The target is the KARI N-terminal Rossmann domain-containing protein from Effusibacillus.

Target sequence (residues unprefixed): MGDFAELKGKTVALLGYDNIAIEQAKKLRELGIKVIIGVREGWNEEAAKQDGFQVFNLHEAVAQADIIQVW

Starting antibody Fv (heavy chain H:, light chain L:, each numbered sequentially): VH: QVHLEESGGGLVKPGGSLRLSCVASGFEFSKKAMSWIRQAPGKGLEWLSYISRKGNKVSNADSMKGRFTISRDNARSSLYLQVHSLRVEDTAVYYCARVVRGFGSGNIFFLHWGQGTLVTVSS VL: QSALTQPPSASGTPGQRVTISCSGSSSNIGSNAVHWYQQLPGTAPKLLIYSNSLRNSGVPDRFSGSRSGTSASLAISGLRSEDEADYYCAAYDVGTNENVFGTGTKVTVL

Backbone model:
């Protein structure tokens, strides 16, 4: 069971942005949770940016995160 | 740049008490969970305690029960460990560390570490 | 406090590959991600690998991690003198509700 009350006010970093990660990112945003995306250097970040997410490299995303989820 | 500075260690006799402090800078301390970890001389690392960003959730190793109390003061960007009834086996370097949670309850890793403060318990 | 089991030492010459095992149980490594810490002589530990295989900032890609079953492994390829340090694995144990470290491995570069 996801406890969305525990996520309120926290930053969730999704590390990777594939089809499953996209759906998770959008669901969390709809629930009002701050979501950032972490990608490797050279990765195509345009899809996440076009979906309206802030995108960082992996270590920057981890440094900002309260919770990480690896995809 | 992230910095964690521990203090309050020193030489103390068995049965004594100490209050360890950790002052943080270079990140939003009030938004991050924190932990204490210790290392006895020549030995490995031992996790002691976790405290949530607001201080309302605490998790402790069983070895700490009844003698160690973790707390924080977000206005001063400070983390504390109150240690009571000290024993020789509590001799260790005590580290504070900034926590990041991975997926899953209780699953954490320590992204940033201080340089440690030495507690020596000797009669 | 329980600990994850690591060999006490490992060694190699410059350029060689060294692996460090980390053995646990179904309640820790079998259920949760493994993280690795490097402690250079006389210094505080620092995060090396998190979530089984992801390298922390500044960690060269000759360091790699993996997890399988109830065990994890850290590999150092292209061994260099600056890799001489103690290495600790860590994982959460759902049985004790504690975060546990491995026993530590001293890597020596010959």
């Amino acid at each position: 069971m996801g406890d969305f009350a525990e996520l309120k006010g926290k930053t969730v970093a999704l590390l990777g942005y594939d089809n499953i990660a996209i759906e998770q990112a959008k669901k969390l945003r709809e629930l009002g949770i701050k979501v950032i995306i972490g990608v490797r250097e050279g990765w195509n970040e345009e899809a996440a940016k076009q979906d309206g997410f802030q995108v960082f490299n992996l270590h920057e995303a981890v440094a900002q995160a309260d919770i990480i989820q690896v995809w | 740049q992230v910095h964690l500075e521990e203090s309050g260690g020193g030489l103390v006799k068995p049965g004594g008490s100490l209050r360890l402090s950790c002052v943080a800078s270079g990140f939003e301390f009030s938004k991050k969970a924190m932990s204490w970890i210790r290392q006895a001389p020549g030995k490995g690392l031992e996790w002691l305690s976790y405290i949530s960003r607001k201080g309302n959730k605490v998790s402790n190793a069983d070895s700490m029960k009844g003698r160690f109390t973790i707390s924080r003061d977000n206005a001063r960007s400070s983390l504390y460990l109150q240690v009571h009834s000290l024993r020789v086996e509590d001799t260790a370097v005590y580290y504070c560390a900034r926590v990041v949670r991975g997926f899953g309850s209780g699953n954490i890793f320590f992204l940033h570490w201080g340089q440690g403060t030495l507690v020596t318990v000797s009669s | 406090q329980s600990a994850l089991t690591q060999p006490p030492s490992a060694s190699g010459t410059p350029g060689q590959r060294v692996t460090i095992s980390c053995s646990g149980s179904s309640s820790n490594i079998g259920s949760n991600a493994v993280h690795w810490y490097q402690q250079l002589p006389g210094t505080a530990p620092k995060l090396l690998i998190y979530s089984n295989s992801l390298r922390n900032s500044g960690v060269p890609d000759r360091f790699s991690g993996s997890r399988s079953g109830t065990s994890a492994s850290l590999a150092i390829s292209g061994l260099r003198s600056e890799d001489e340090a103690d290495y600790y694995c860590a994982a959460y144990d759902v049985g004790t509700n504690e975060n546990v470290f491995g026993t530590g491995t001293k890597v020596t570069v010959l």

All structures and binding changes here are computational predictions, not measurements.

## Round 1: H:Phe103

What does tyrosine in place of H:Phe103, in CDR-H3, do?

Result: The replacement is predicted to be damaging, so the starting design remains the reference. Phenylalanine rests against the target's Gln69 and forms a backbone hydrogen bond with Ile68. Tyrosine adds only a hydroxyl, which may be hard to accommodate, but the variant cannot be placed reliably enough to tell.

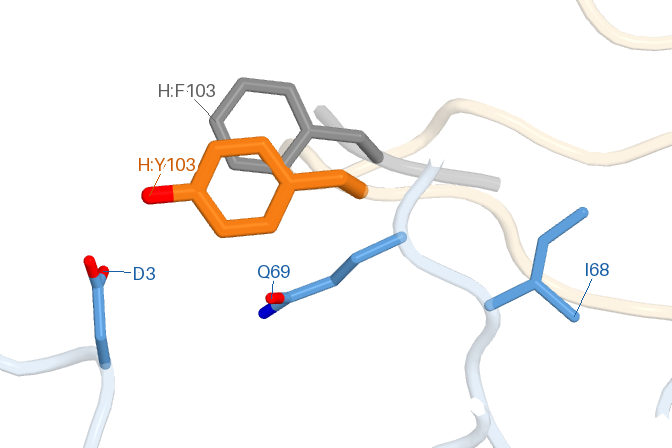
Tyrosine in place of H:Phe103 near Asp3, Ile68 and Gln69, with the old side chain gray, the new one orange and target residues blue. Only one of the repeated predictions is pictured each time, with dashes for its possible hydrogen bonds; the description keeps to bonds found in a majority of the models.

## Round 2: H:Lys32, H:Arg101, L:Ser57

What about tyrosine in place of H:Lys32, glutamine in place of H:Arg101 and glycine in place of L:Ser57?

Result: Computed binding goes down, and the reference stands. H:Lys32 and H:Arg101 form salt bridges with Asp66 and Glu6 respectively, while L:Ser57 touches His59. Losing those positive charges is a plausible cause, though the new binding geometry is uncertain.

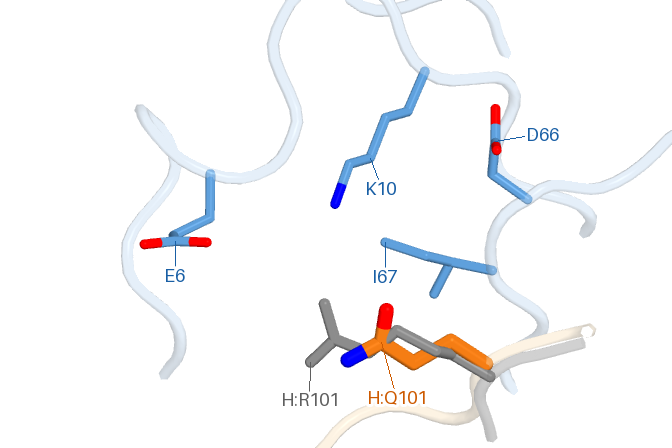
Glutamine in place of H:Arg101, with Glu6, Lys10, Asp66 and Ile67.

## Round 3: H:Arg98, H:Phe103

How does CDR-H3 take tyrosine in place of H:Arg98 and glutamine in place of H:Phe103?

Result: The pair is predicted to be tolerated, but is not kept. Arginine's hydrogen bonds to the Ala63 and Ala65 backbone give way to a glancing contact with Ala63. Glutamine still meets Gln69 but loses the backbone bond to Ile68, and L:Leu54 leaves Val70. The contacts do not explain why these losses cost so little.

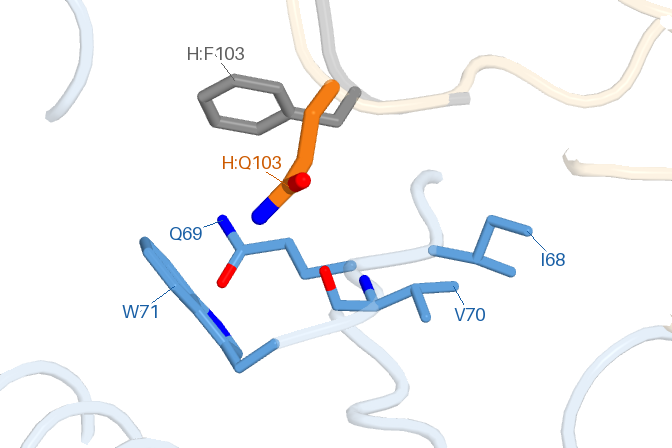
Glutamine in place of H:Phe103, with Ile68, Gln69, Val70 and Trp71.

## Round 4: H:Arg98, L:Leu54, L:Ser57

What follows from lysine in place of H:Arg98, tyrosine in place of L:Leu54 and lysine in place of L:Ser57?

Result: The variant ranks about level with the reference, which stays. H:Lys98 keeps the hydrogen bond to Ala63, while H:Lys32 takes over the one to Ala65. In CDR-L2, the larger tyrosine reaches Leu15 and Leu58 as well as Val70, and the L:Lys57 backbone gains a hydrogen bond to His59. Broader contact brings no predicted gain here.

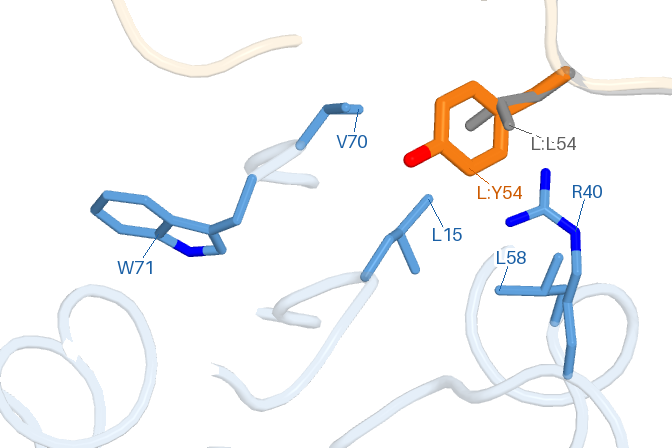
Tyrosine in place of L:Leu54, with Leu15, Arg40, Leu58, Val70 and Trp71.

## Round 5: H:Arg53, H:Phe109, L:Ser51

How do isoleucine in place of H:Arg53, aspartate in place of H:Phe109 and threonine in place of L:Ser51 fare?

Result: This is a poorer predicted binder and is set aside. In the reference, H:Arg53 engages Gly9 and Lys10, H:Phe109 covers Val62 and Ile68, and L:Ser51 grazes Ile68 and Val70. Swapping a ring for a charge against hydrophobic side chains is probably costly, but the replacements come together and yield no dependable complex.

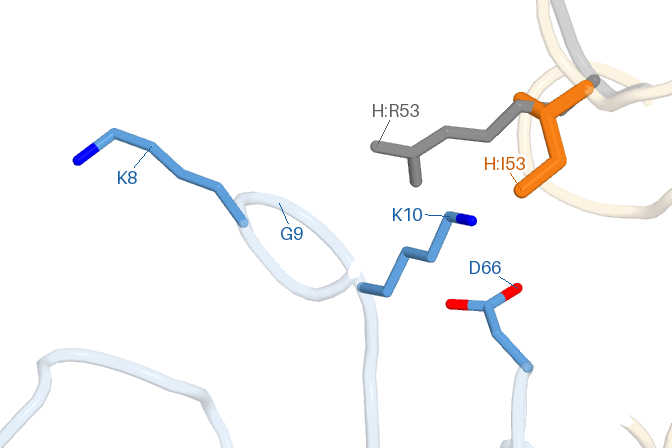
Isoleucine in place of H:Arg53, overlaid on the reference pose, with Lys8, Gly9, Lys10 and Asp66.

## Round 6: H:Arg53, H:Asn56

What happens in CDR-H2 with glutamine in place of H:Arg53 and aspartate in place of H:Asn56?

Result: Predicted affinity holds steady, and the reference is unchanged. Glutamine still lies against Lys10 but gives up the hydrogen bond to the Gly9 backbone, suggesting that bond is dispensable. Neither residue at H:56 makes lasting contact with the target.

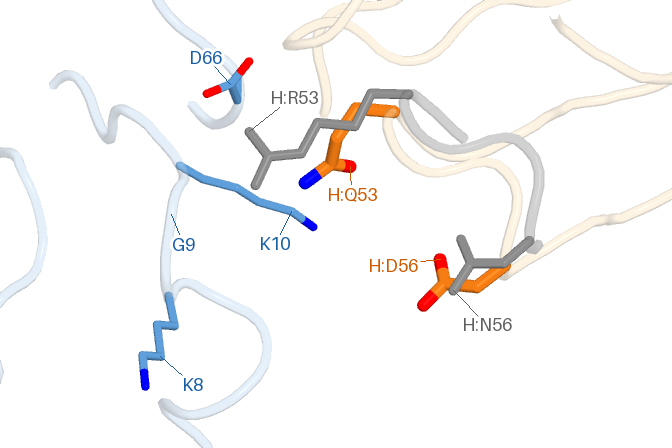
Glutamine in place of H:Arg53 and aspartate in place of H:Asn56, with Lys8, Gly9, Lys10 and Asp66.

## Round 7: L:Ser51

What is the effect of proline in place of L:Ser51?

Result: The design ranks lower and is dropped. This CDR-L2 serine only brushes Ile68 and Val70, so there is little direct contact to lose. Proline restricts the backbone and might disturb the loop, although the variant's position on the target is unresolved.

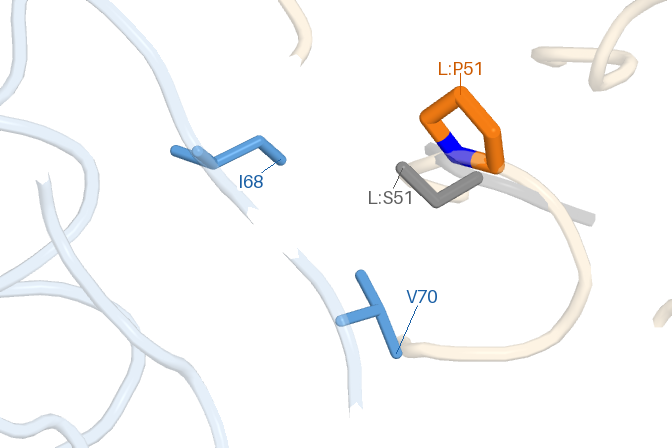
Proline in place of L:Ser51, overlaid on the reference pose, with Ile68 and Val70.

## Round 8: L:Ser51 again

And aspartate in place of L:Ser51?

Result: Predicted affinity decreases, so serine stays. No trustworthy arrangement emerges, but a charge would be an awkward neighbour for Ile68 and Val70. Since the threonine and proline variants also rank lower, this site may simply prefer serine's small size.

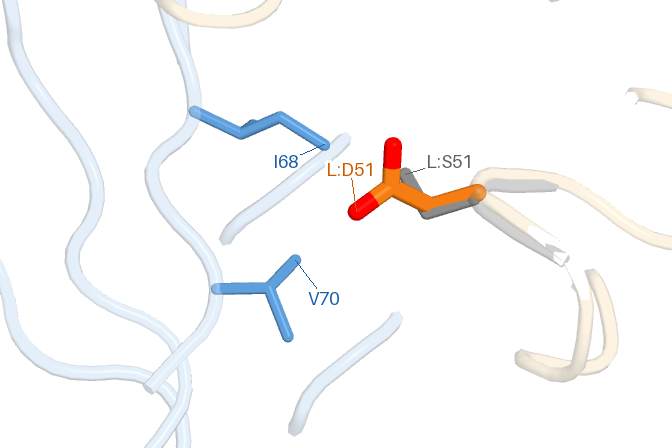
Aspartate in place of L:Ser51, with Ile68 and Val70.

## Round 9: H:Lys32, H:Gly102, H:Leu111

What comes of methionine in place of H:Lys32, tyrosine in place of H:Gly102 and tryptophan in place of H:Leu111?

Result: The combination is predicted to be damaging and is discarded. Methionine cannot reproduce lysine's salt bridge to Asp66 or its hydrogen bond to the Gln64 backbone. The large rings might also crowd Ile68, which H:Gly102 skims, and Val62, where H:Leu111 rests. With the complex poorly defined, these remain guesses.

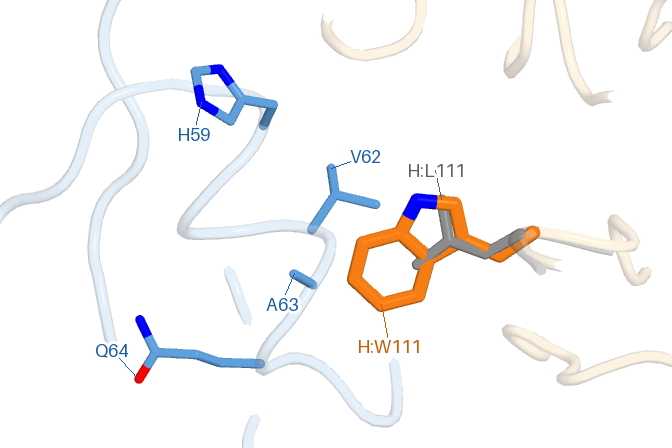
Tryptophan in place of H:Leu111, overlaid on the reference pose, with His59, Val62, Ala63 and Gln64.

## Round 10: H:Lys32, H:Arg53, H:Phe103

How about leucine in place of H:Lys32, tyrosine in place of H:Arg53 and histidine in place of H:Phe103?

Result: Computed binding goes down, leaving the reference as it is. The original residues meet Asp66, Lys10 and Gln69 respectively, while the new contacts cannot be assigned. Every variant lacking the CDR-H1 lysine has ranked lower, which hints that its salt bridge matters, though it is never replaced alone.

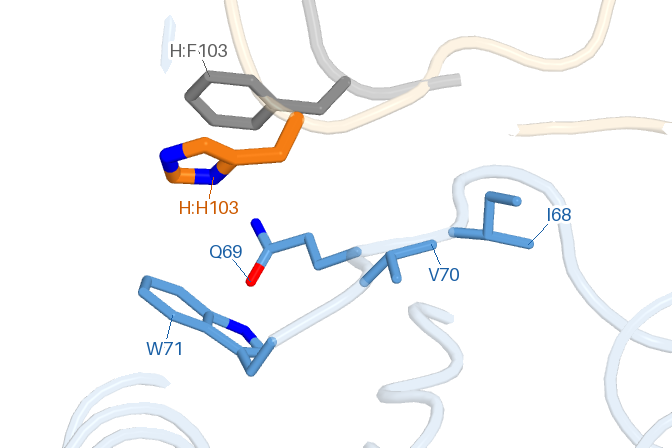
Histidine in place of H:Phe103, with Ile68, Gln69, Val70 and Trp71.

## Round 11: H:Gly102

What does leucine in place of H:Gly102 do?

Result: Predicted affinity increases, and this becomes the reference. Glycine, having no side chain, hardly reaches Ile68, whereas leucine settles against it. The gain belongs to this replacement and probably comes from burying more of a hydrophobic strand residue that H:Phe109 and the framework's L:Tyr50 already touch.

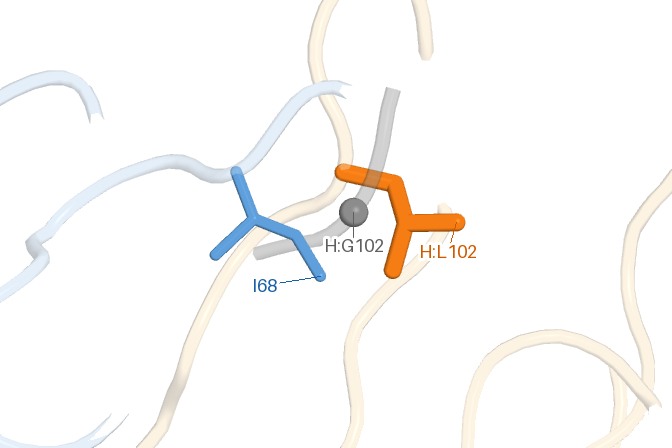
Leucine in place of H:Gly102, with Ile68.

## Round 12: H:Arg53, H:Phe103

What changes with glutamine in place of H:Arg53 and leucine in place of H:Phe103?

Result: The pair is predicted to be advantageous, and both are carried forward. In the round 11 design, phenylalanine contacts Gly2, Leu7, Ile67 and Gln69. Leucine retains all but Gly2 and preserves the backbone bond to Ile68, so a smaller aliphatic group may fit more comfortably. Glutamine again loses the Gly9 bond, but also removes a positive charge beside Lys10. Its neutral showing in round 6 hints that leucine contributes, without isolating either replacement.

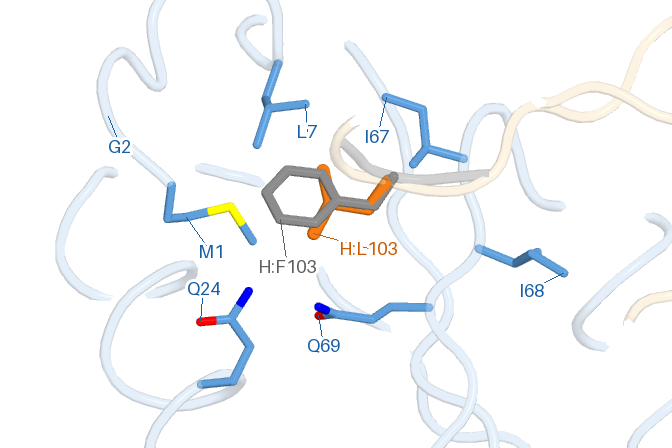
Leucine in place of H:Phe103, with Gly2, Leu7, Gln24, Ile67, Ile68 and Gln69.

## Round 13: H:Leu102, H:Leu111, L:Arg55

How do serine in place of H:Leu102, lysine in place of H:Leu111 and leucine in place of L:Arg55 perform?

Result: The variant ranks far lower, and the reference holds. The two heavy-chain leucines cover Ile68 and Val62, while L:Arg55 only grazes His59. No convincing complex is predicted, but a small polar group and a charged one would likely suit that hydrophobic patch poorly.

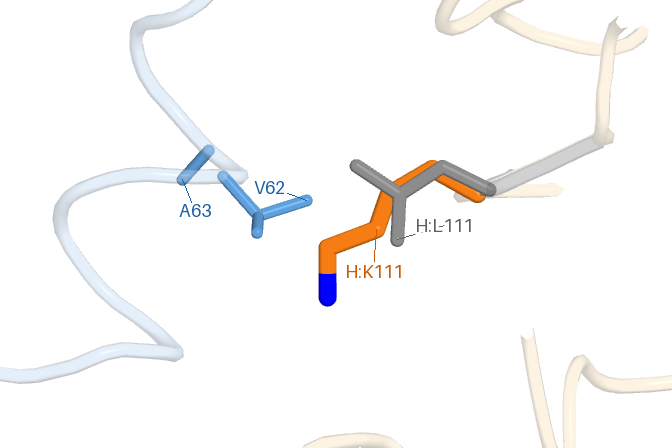
Lysine in place of H:Leu111, with Val62 and Ala63.

## Round 14: H:Glu28

What happens with threonine in place of H:Glu28?

Result: Computed binding is essentially unchanged, and glutamate is retained. Neither side chain at this CDR-H1 position consistently reaches the target, which may be why removing the charge matters little.

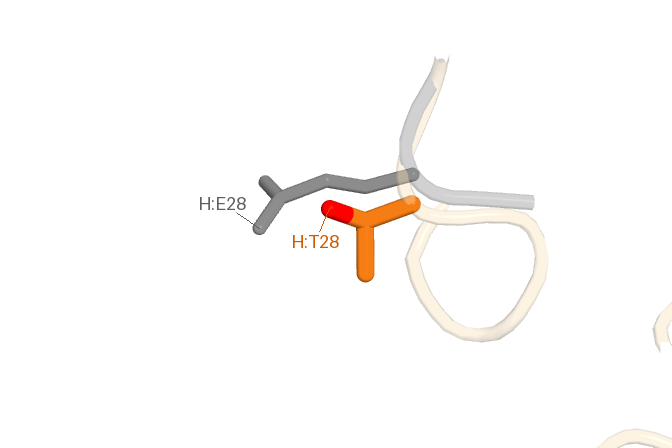
Threonine in place of H:Glu28, with no target residue close enough to show.

## Round 15: H:Asn56, H:Gly106, L:Asn99

What about aspartate in place of H:Asn56, asparagine in place of H:Gly106 and glutamine in place of L:Asn99?

Result: This is a better predicted binder and becomes the reference. These positions, in CDR-H2, CDR-H3 and CDR-L3, make no persistent target contact before or after, so contacts do not explain the gain. An indirect effect on loop shape is possible.

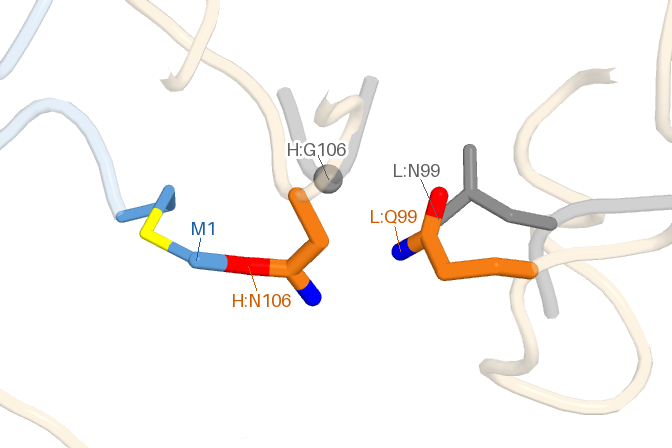
Asparagine in place of H:Gly106 and glutamine in place of L:Asn99, with Met1.

## The final design

The round 15 design is the best overall: VH: QVHLEESGGGLVKPGGSLRLSCVASGFEFSKKAMSWIRQAPGKGLEWLSYISQKGDKVSNADSMKGRFTISRDNARSSLYLQVHSLRVEDTAVYYCARVVRLLGSNNIFFLHWGQGTLVTVSS VL: QSALTQPPSASGTPGQRVTISCSGSSSNIGSNAVHWYQQLPGTAPKLLIYSNSLRNSGVPDRFSGSRSGTSASLAISGLRSEDEADYYCAAYDVGTNEQVFGTGTKVTVL

It carries H:Gln53, H:Asp56, H:Leu102, H:Leu103, H:Asn106 and L:Gln99. It ranks far higher than the start, and its interface is predicted with moderate confidence.

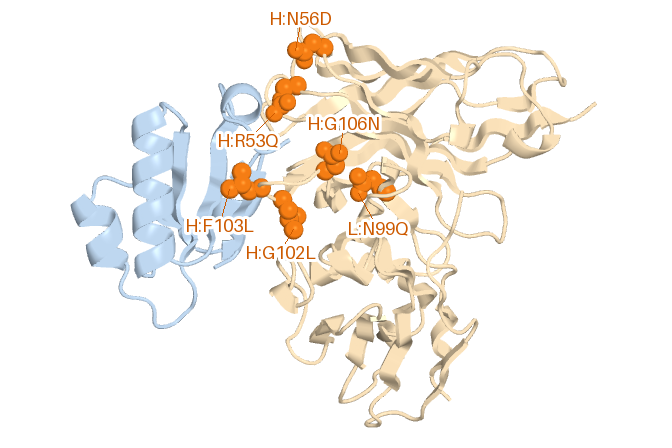
The final complex, with the target pale blue, the binder pale orange and side chains that differ from the start as orange spheres.

## What this target wants

The predictions favor hydrophobic cover for the strand around Ile68 and the nearby helical Val62. H:Val100, H:Leu102, H:Phe109, H:Leu111 and L:Tyr50 supply it, and L:Leu54 extends it to Val70. Leucine at H:102 has the clearest support. Leucine also appears to suit H:103, facing Leu7, Ile67 and Gln69, while the backbones of H:101 and H:103 hydrogen-bond to the target's backbone.

Around that core, the favored designs keep positive side chains at H:32 for Asp66 and H:101 for Glu6, and a hydrogen-bond donor at H:98, though that position is more forgiving. Neutral glutamine suffices at H:53, beside Lys10.

The predictions disfavor tyrosine at H:103 and proline or aspartate at L:51. On the weaker evidence of combined replacements, they also argue against removing the salt bridges, or putting polar, charged or very bulky side chains at H:102, H:109 and H:111.